User: What is the target, and where is its site?

Reply: It is a DUF3006 domain-containing protein from Bacillota, possibly one domain of it. The modelled site spans strands and a loop rich in charged residues, a helix, and a tail bearing a tryptophan.

User: The target sequence is: MKGIIDRFEENFAIIELEDKKMINIDKNIIPKKAKEGDVINIEGDIITLNEKERERLKKEIDELTEDMWKE

The starting nanobody is: EVQLVESGGGLVKPGGSLRLSCAASHFSIDHLRMAWFRQAPGKEREFVSAINTTGTTNYADSVKGRFTISRDNAKNSLYLQMNSLRAEDTAVYYCAAAIKRLSGRISEYWGQGTLVTVSS

Computed backbone of the complex, before any changes:
């Protein structure tokens, strides 16, 4: 399943899932280079970065706001 | 949730300069489409400048050549350098950010605003 890192706390990260549910994941199993706003794949205890989904969401927000945030 | 806090507003004479700052928290700003807007008394909020997630900038015609938007990812902050200020630049300036969620929703976030007054 996929989630977006909402924020890091002292010992865990708070993750927003596709259905808007919030879960906590131990920081020790999250890739050390992960940042708030990154998309992760969650497969049991295996956590990986999903850079394709992150880039897709960035492209989509830039496209959607192009007409709203000009002139 | 993303939180945005503007600072740097104040009173300045025509021809002067101010630098506005917007500190972002909770998300890295390189994931956000960010912008400055302003609202003068009795007027609708209007676009000033934007920076997209790859760093491309855009400006309203009324501020081109005088205002510069920038960001500092290390400080997680957005800036607006305002030069050659005019009375018509008087407004409350707002920092805005947008992000697309995995659900498909677009979340927009706005700061509280910082007042810029240009007067002799």
């Amino acid at each position: 399943m996929k989630g977006i890192i909402d924020r890091f706390e002292e010992n865990f990260a708070i993750i927003e899932l596709e259905d808007k549910k919030m879960i906590n994941i131990d920081k020790n199993i999250i890739p050390k280079k992960a940042k708030e706003g990154d998309v992760i794949n969650i497969e049991g205890d295996i956590i990986t970065l999903n850079e394709k989904e992150r880039e897709r969401l960035k492209k989509e927000i830039d496209e959607l706001t192009e007409d709203m945030w000009k002139e | 949730e993303v939180q945005l806090v503007e600072s740097g507003g104040g009173l300045v004479k025509p021809g002067g300069s101010l630098r506005l700052s917007c500190a972002a928290s909770h998300f890295s700003i390189d994931h956000l489409r960010m912008a400055w807007f302003r609202q003068a008394p009795g007027k609708e909020r209007e676009f000033v400048s934007a920076i997209n997630t790859t760093g491309t900038t855009n400006y309203a015609d009324s501020v081109k050549g005088r205002f510069t938007i920038s960001r500092d990812n290390a400080k997680n902050s957005l800036y607006l350098q305002m030069n050659s200020l005019r009375a018509e630049d008087t407004a409350v300036y707002y920092c805005a950010a947008a992000i697309k969620r995995l659900s498909g929703r677009i979340s927009e976030y706005w700061g509280q605003g910082t007042l810029v007054t240009v007067s002799s």

How are its mutations judged?

Reply: Structures and outcomes alike are computed rather than measured, with each effect drawn from a comparison of predicted interfaces. Each step alters the template, meaning the best binder so far. Numbering is sequential along each chain and follows no antibody scheme.

User: What do S28E, N52L and A97D do?

Reply: Binder Asn52 rests against target Asp62, while Ser28 and Ala97 only graze the target. The trio is expected to hurt badly. No reliable pose emerges, so the cause is unclear, though extra acids may suit this acidic site poorly.

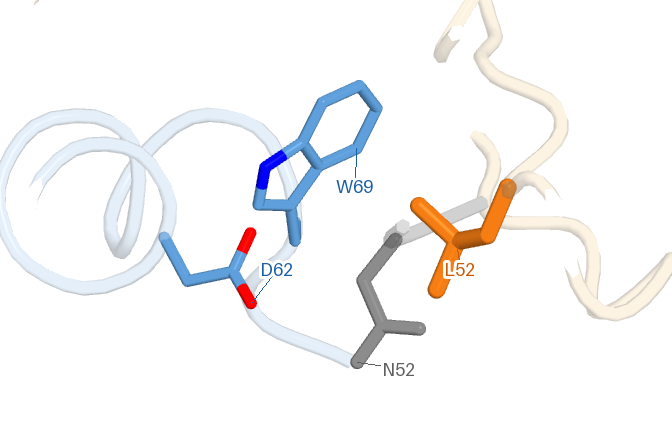
N52L near target Asp62 and Trp69, with the old side chain gray, the new one orange and target residues blue. Dashes in these pictures mark polar contacts in a single prediction; the discussion ignores those that don't recur across predictions.

User: And N52H alone?

Reply: Replacing that same asparagine beside target Asp62 should make little difference. Histidine keeps the contact and adds a hydrogen bond to target Glu66, apparently with no net benefit. The template keeps Asn52.

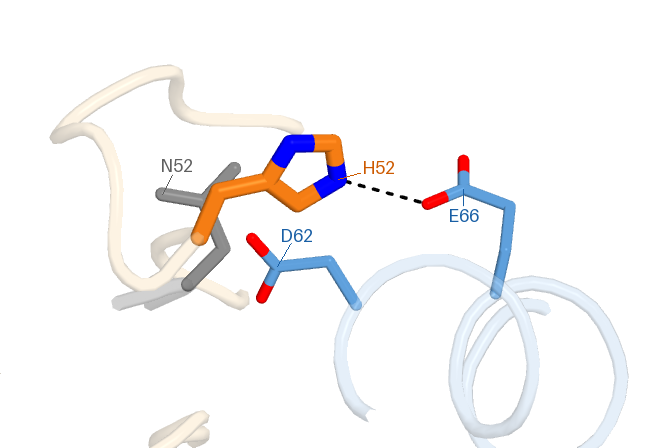
N52H with target Asp62 and Glu66.

User: What about A50M, N58I and K100H?

Reply: Binder Ala50 and Asn58 skim target Trp69. Lys100, in CDR3, lies along the target's Leu57, Glu60 and Ile61, forming a salt bridge with the glutamate. This step is expected to hurt. The pose is uncertain, and no single mutation can be blamed.

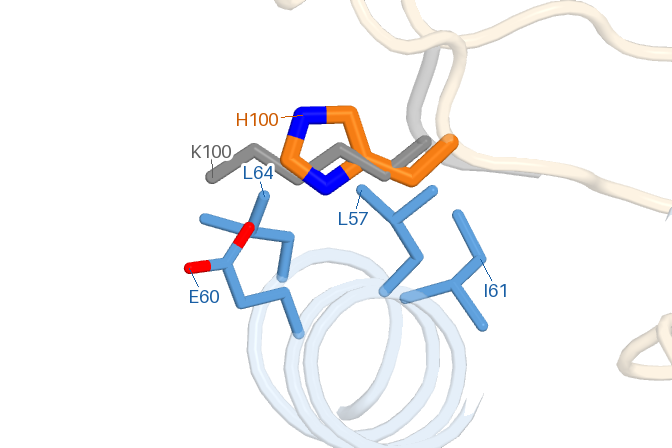
K100H with target Leu57, Glu60, Ile61 and Leu64.

User: How do N58D, A98E and S103T fare?

Reply: Binder Asn58 brushes target Trp69, binder Ala98 meets target Ile61 and Trp69, and binder Ser103 touches target Lys20. Together the mutations are predicted to hurt. There is no dependable pose, but glutamate may fit poorly among position 98's hydrophobic neighbours.

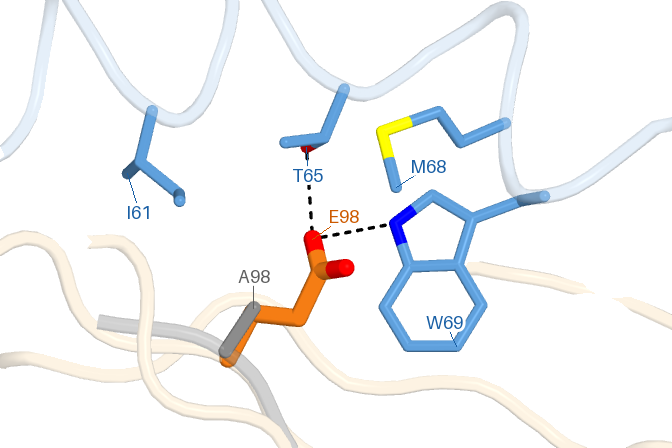
A98E with target Ile61, Thr65, Met68 and Trp69.

User: And A96G, A97E and E108R?

Reply: In CDR3, Ala96 sits against target Trp69, which binder Ala97 and Glu108 touch lightly. Expect this to hurt severely. The binder cannot be placed confidently; glycine might loosen the loop's base, but that is conjecture.

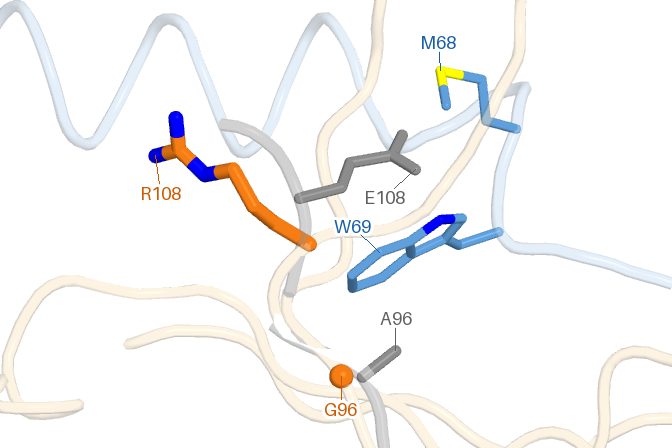
E108R and A96G near target Met68 and Trp69, with the variant laid onto the template's pose.

User: What happens with T53I and K100I?

Reply: Thr53, in CDR2, contacts target Lys58 and hydrogen-bonds to target Asp62 through both backbone and side chain. Binder Lys100 pairs with target Glu60. The change is expected to hurt. Its contacts are unresolved, although isoleucine can supply neither the hydroxyl nor the charge.

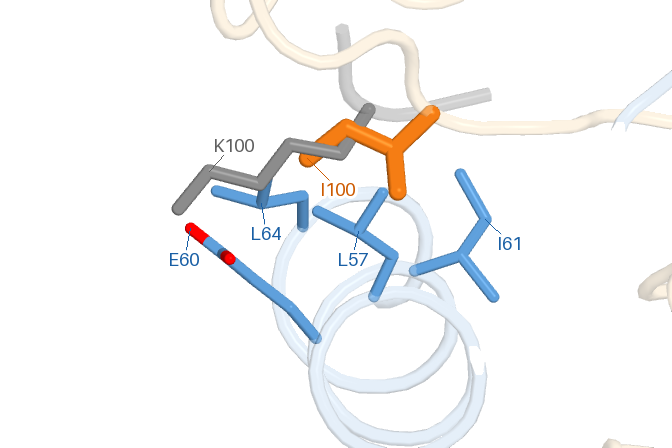
K100I with target Leu57, Glu60, Ile61 and Leu64.

User: What of F27A and R105K?

Reply: Phe27, in CDR1, leans on target Asp6 and Gly37, while binder Arg105 sits near the similarly charged target Lys20. The predicted effect is neutral, so the template stands. Both replacements make only glancing contact, and new hydrogen bonds, including one from binder His26 to target Glu36, may compensate.

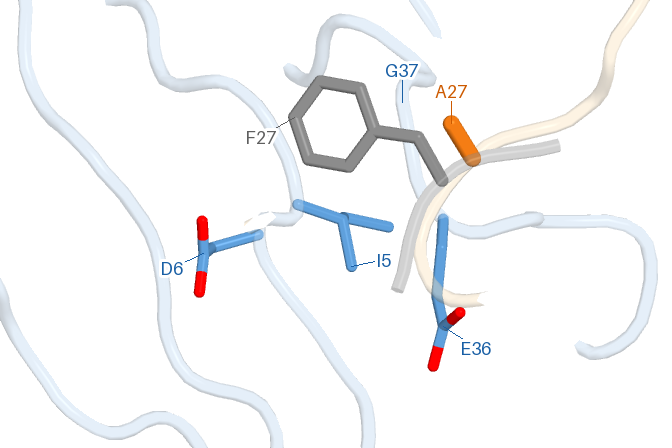
F27A with target Ile5, Asp6, Glu36 and Gly37.

User: How about R33P and A98L?

Reply: Arg33, in CDR1, lies against target Thr65 and Trp69, and binder Ala98 against target Ile61 and Trp69. The pair is expected to help, and both enter the template. Each new residue reaches all three of those target residues, suggesting a better nonpolar fit, though the credit cannot be divided.

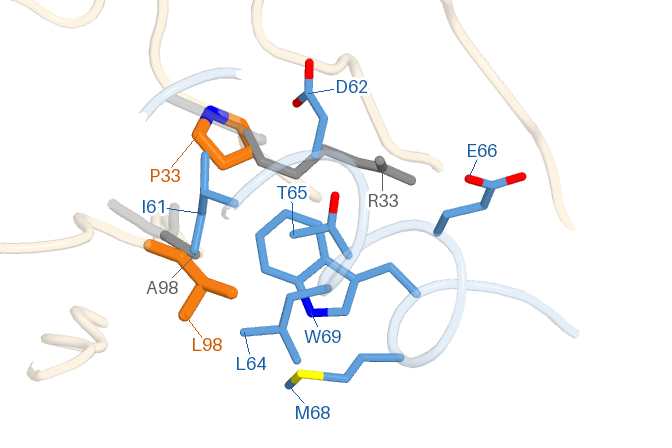
R33P and A98L with target residues including Ile61, Thr65 and Trp69.

User: What do A35S and S103R do?

Reply: Binder Ala35 touches target Trp69, and binder Ser103 touches target Lys20. These mutations are expected to hurt greatly. With no trustworthy pose, a hydroxyl against the tryptophan and repulsion from the lysine remain only possible causes.

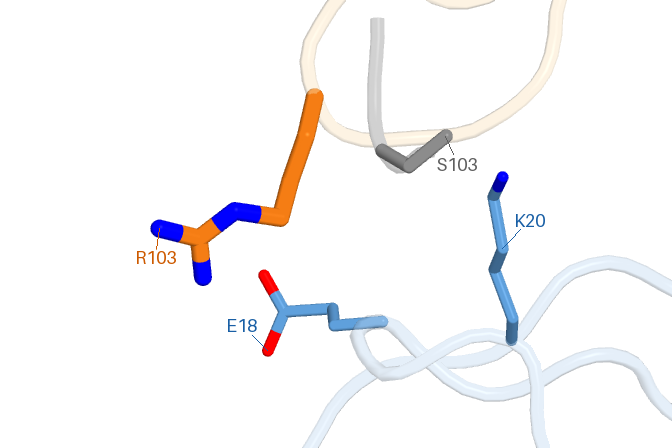
S103R with target Glu18 and Lys20.

User: And H31Y with I99R?

Reply: In this template, CDR1's His31 contacts target Arg54 and hydrogen-bonds to target Lys58, while CDR3's Ile99 has no steady partner. The prediction is that they help, so both are carried forward. Tyr31 spreads over the target's Lys35, Gly37, Asp38 and Arg54, hydrogen-bonding to the aspartate. Binder Arg99 forms salt bridges with target Asp6 and Glu16, although binder Arg101 loses its bridge to that Asp6. Broader packing, charge pairing or both could explain the gain.

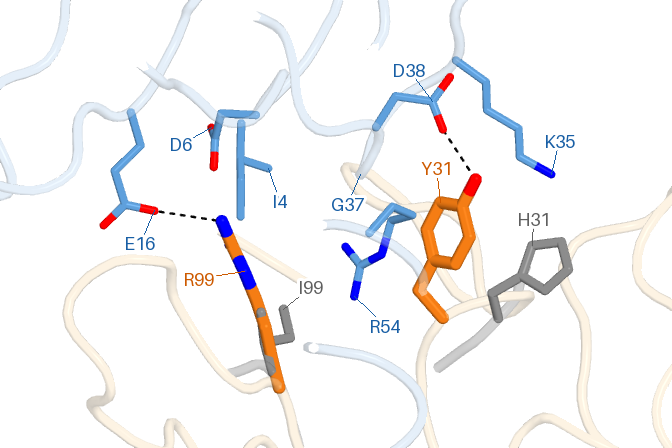
H31Y and I99R with target residues including Asp6, Glu16, Asp38 and Arg54.

User: What about L102R?

Reply: Leu102, in CDR3, covers target Lys2, Gly3, Ile4 and Glu18. Little change is expected, and leucine stays. Arginine adds hydrogen bonds and a salt bridge to target Glu18, but packing lost elsewhere on the target's helix and tail may offset them.

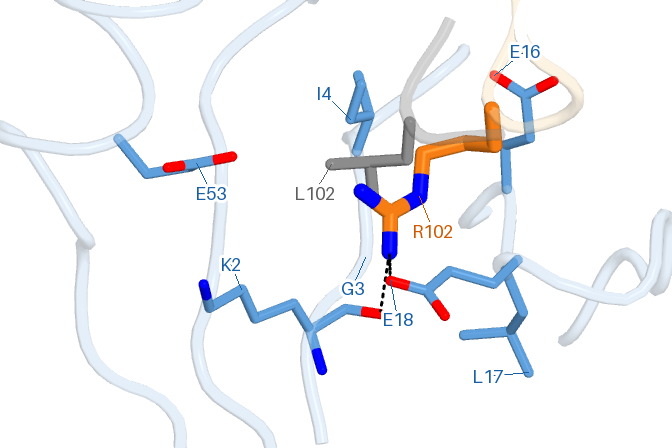
L102R with target residues including Lys2, Ile4, Glu16 and Glu18.

User: How do P33N and R101S fare?

Reply: Binder Pro33 rests on target Ile61 and Thr65, and binder Arg101 forms a salt bridge with target Glu16. This step is predicted to hurt. Asparagine hydrogen-bonds to target Thr65 and Trp69, but serine hardly reaches the target. The missing bridge is a plausible cause, though it is not isolated.

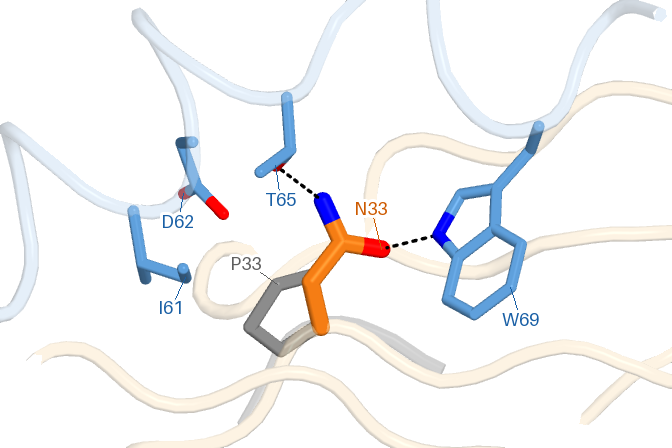
P33N with target Ile61, Asp62, Thr65 and Trp69.

User: And K100L alone?

Reply: Binder Lys100 still lies along target Leu57, Glu60 and Ile61. Leucine here is expected to hurt. It keeps those neighbours but gives up the salt bridge to the glutamate, and some framework contacts with the target's tail disappear. Either loss may contribute.

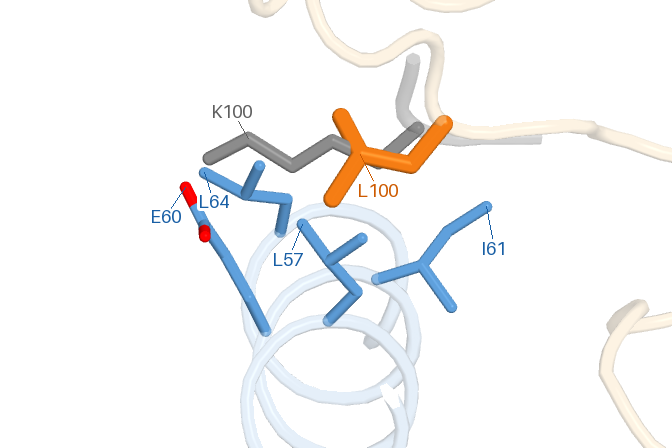
K100L with target Leu57, Glu60, Ile61 and Leu64.

User: What of D30L, N58G and I106L?

Reply: Binder Asp30 pairs with target Lys35, binder Asn58 hydrogen-bonds to the backbone of target Trp69, and binder Ile106 contacts target Ile61 and Leu64. The combination should hurt substantially. The salt bridge, the hydrogen bond and the Ile61 contact all vanish, so losses across the three binding loops may add up.

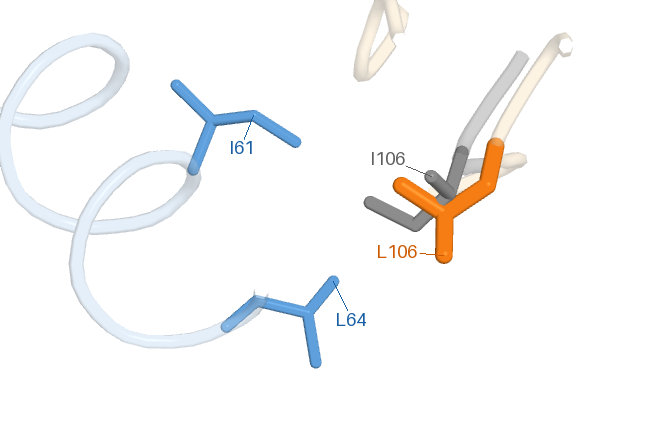
I106L with target Ile61 and Leu64.

User: What happens with P33R, L98A and K100L?

Reply: Binder Pro33 and Leu98 share target Ile61 and Thr65, with the leucine also reaching target Met68 and Trp69. Binder Lys100 bridges to target Glu60. Together these are expected to help, and all three join the template. The restored Arg33 hydrogen-bonds to target Thr65 and the backbone of target Trp69. Binder Ala98 keeps target Ile61 and Trp69, and binder Leu100 now extends to target Leu64. Since K100L alone is predicted to hurt, its effect seems to depend on the residues at binder positions 33 and 98.

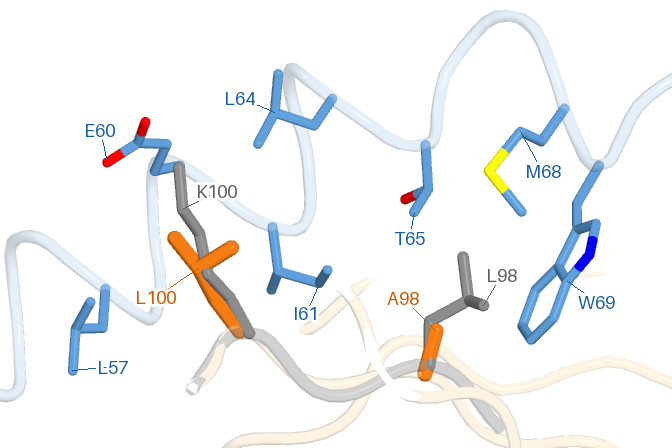
K100L and L98A with target residues including Leu57, Ile61, Leu64 and Trp69.

User: How about S28Y?

Reply: Ser28, in CDR1, touches target Lys35 and shares a backbone hydrogen bond with target Glu36. Tyrosine is expected to help and is kept. It makes the same contacts, so these do not explain the gain. A shift nearby may matter: binder Asp30 switches its salt bridge from target Lys35 to Lys58, whose backbone gains a hydrogen bond from binder Thr53.

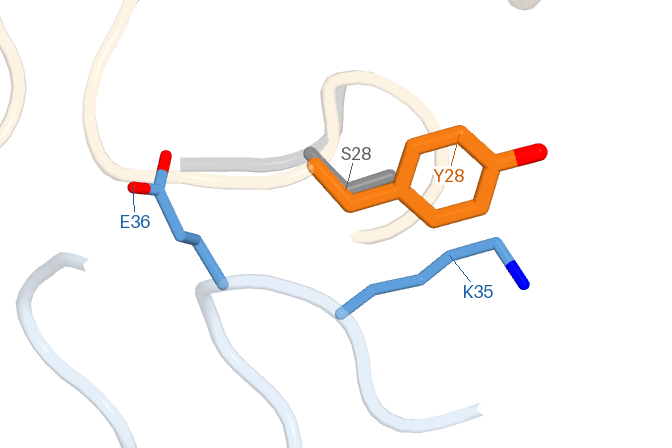
S28Y with target Lys35 and Glu36.

User: Which design is best overall?

Reply: The one carrying S28Y, H31Y, I99R and K100L relative to the start. It is predicted to be far better than the starting nanobody, with a confidently modelled interface.

Its sequence is: EVQLVESGGGLVKPGGSLRLSCAASHFYIDYLRMAWFRQAPGKEREFVSAINTTGTTNYADSVKGRFTISRDNAKNSLYLQMNSLRAEDTAVYYCAAARLRLSGRISEYWGQGTLVTVSS

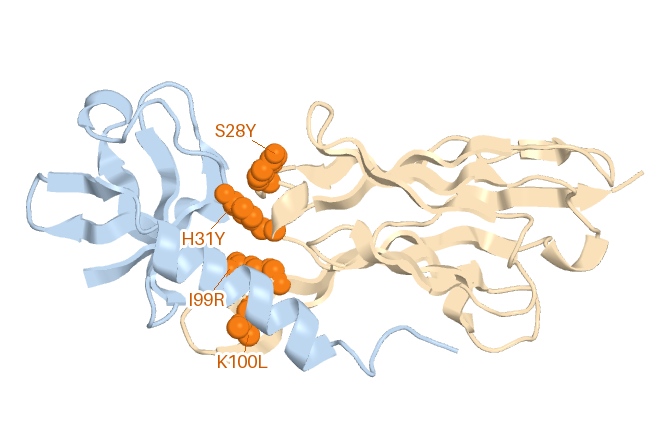
The whole final complex, with the target pale blue, the binder pale orange and side chains that differ from the start as orange spheres.

User: What does this target want from a binder?

Reply: The predictions favor nonpolar surroundings for target Trp69, supplied by binder Ala35, Phe37, Phe47, Ala96 and Ala98. Along the target's helix, they favor binder Ile106 for packing and binder Thr53 for hydrogen bonds to target Asp62. Binder position 100 depends on context: leucine works alongside Arg33 and Ala98, while lysine is preferred alongside Pro33 and Leu98.

On the strands and loop, the favored design offers Arg99 and Arg101 to target Glu16, and Tyr28 and Tyr31 to the target's stretch from Lys35 to Asp38. Binder position 102 accepts leucine or arginine, and position 52 asparagine or histidine.

The predictions disfavor acidic or polar replacements for the binder's alanines around target Trp69, and the loss of binder Thr53 or Arg101. These cautions come from combined mutations, so each is tentative for any single position.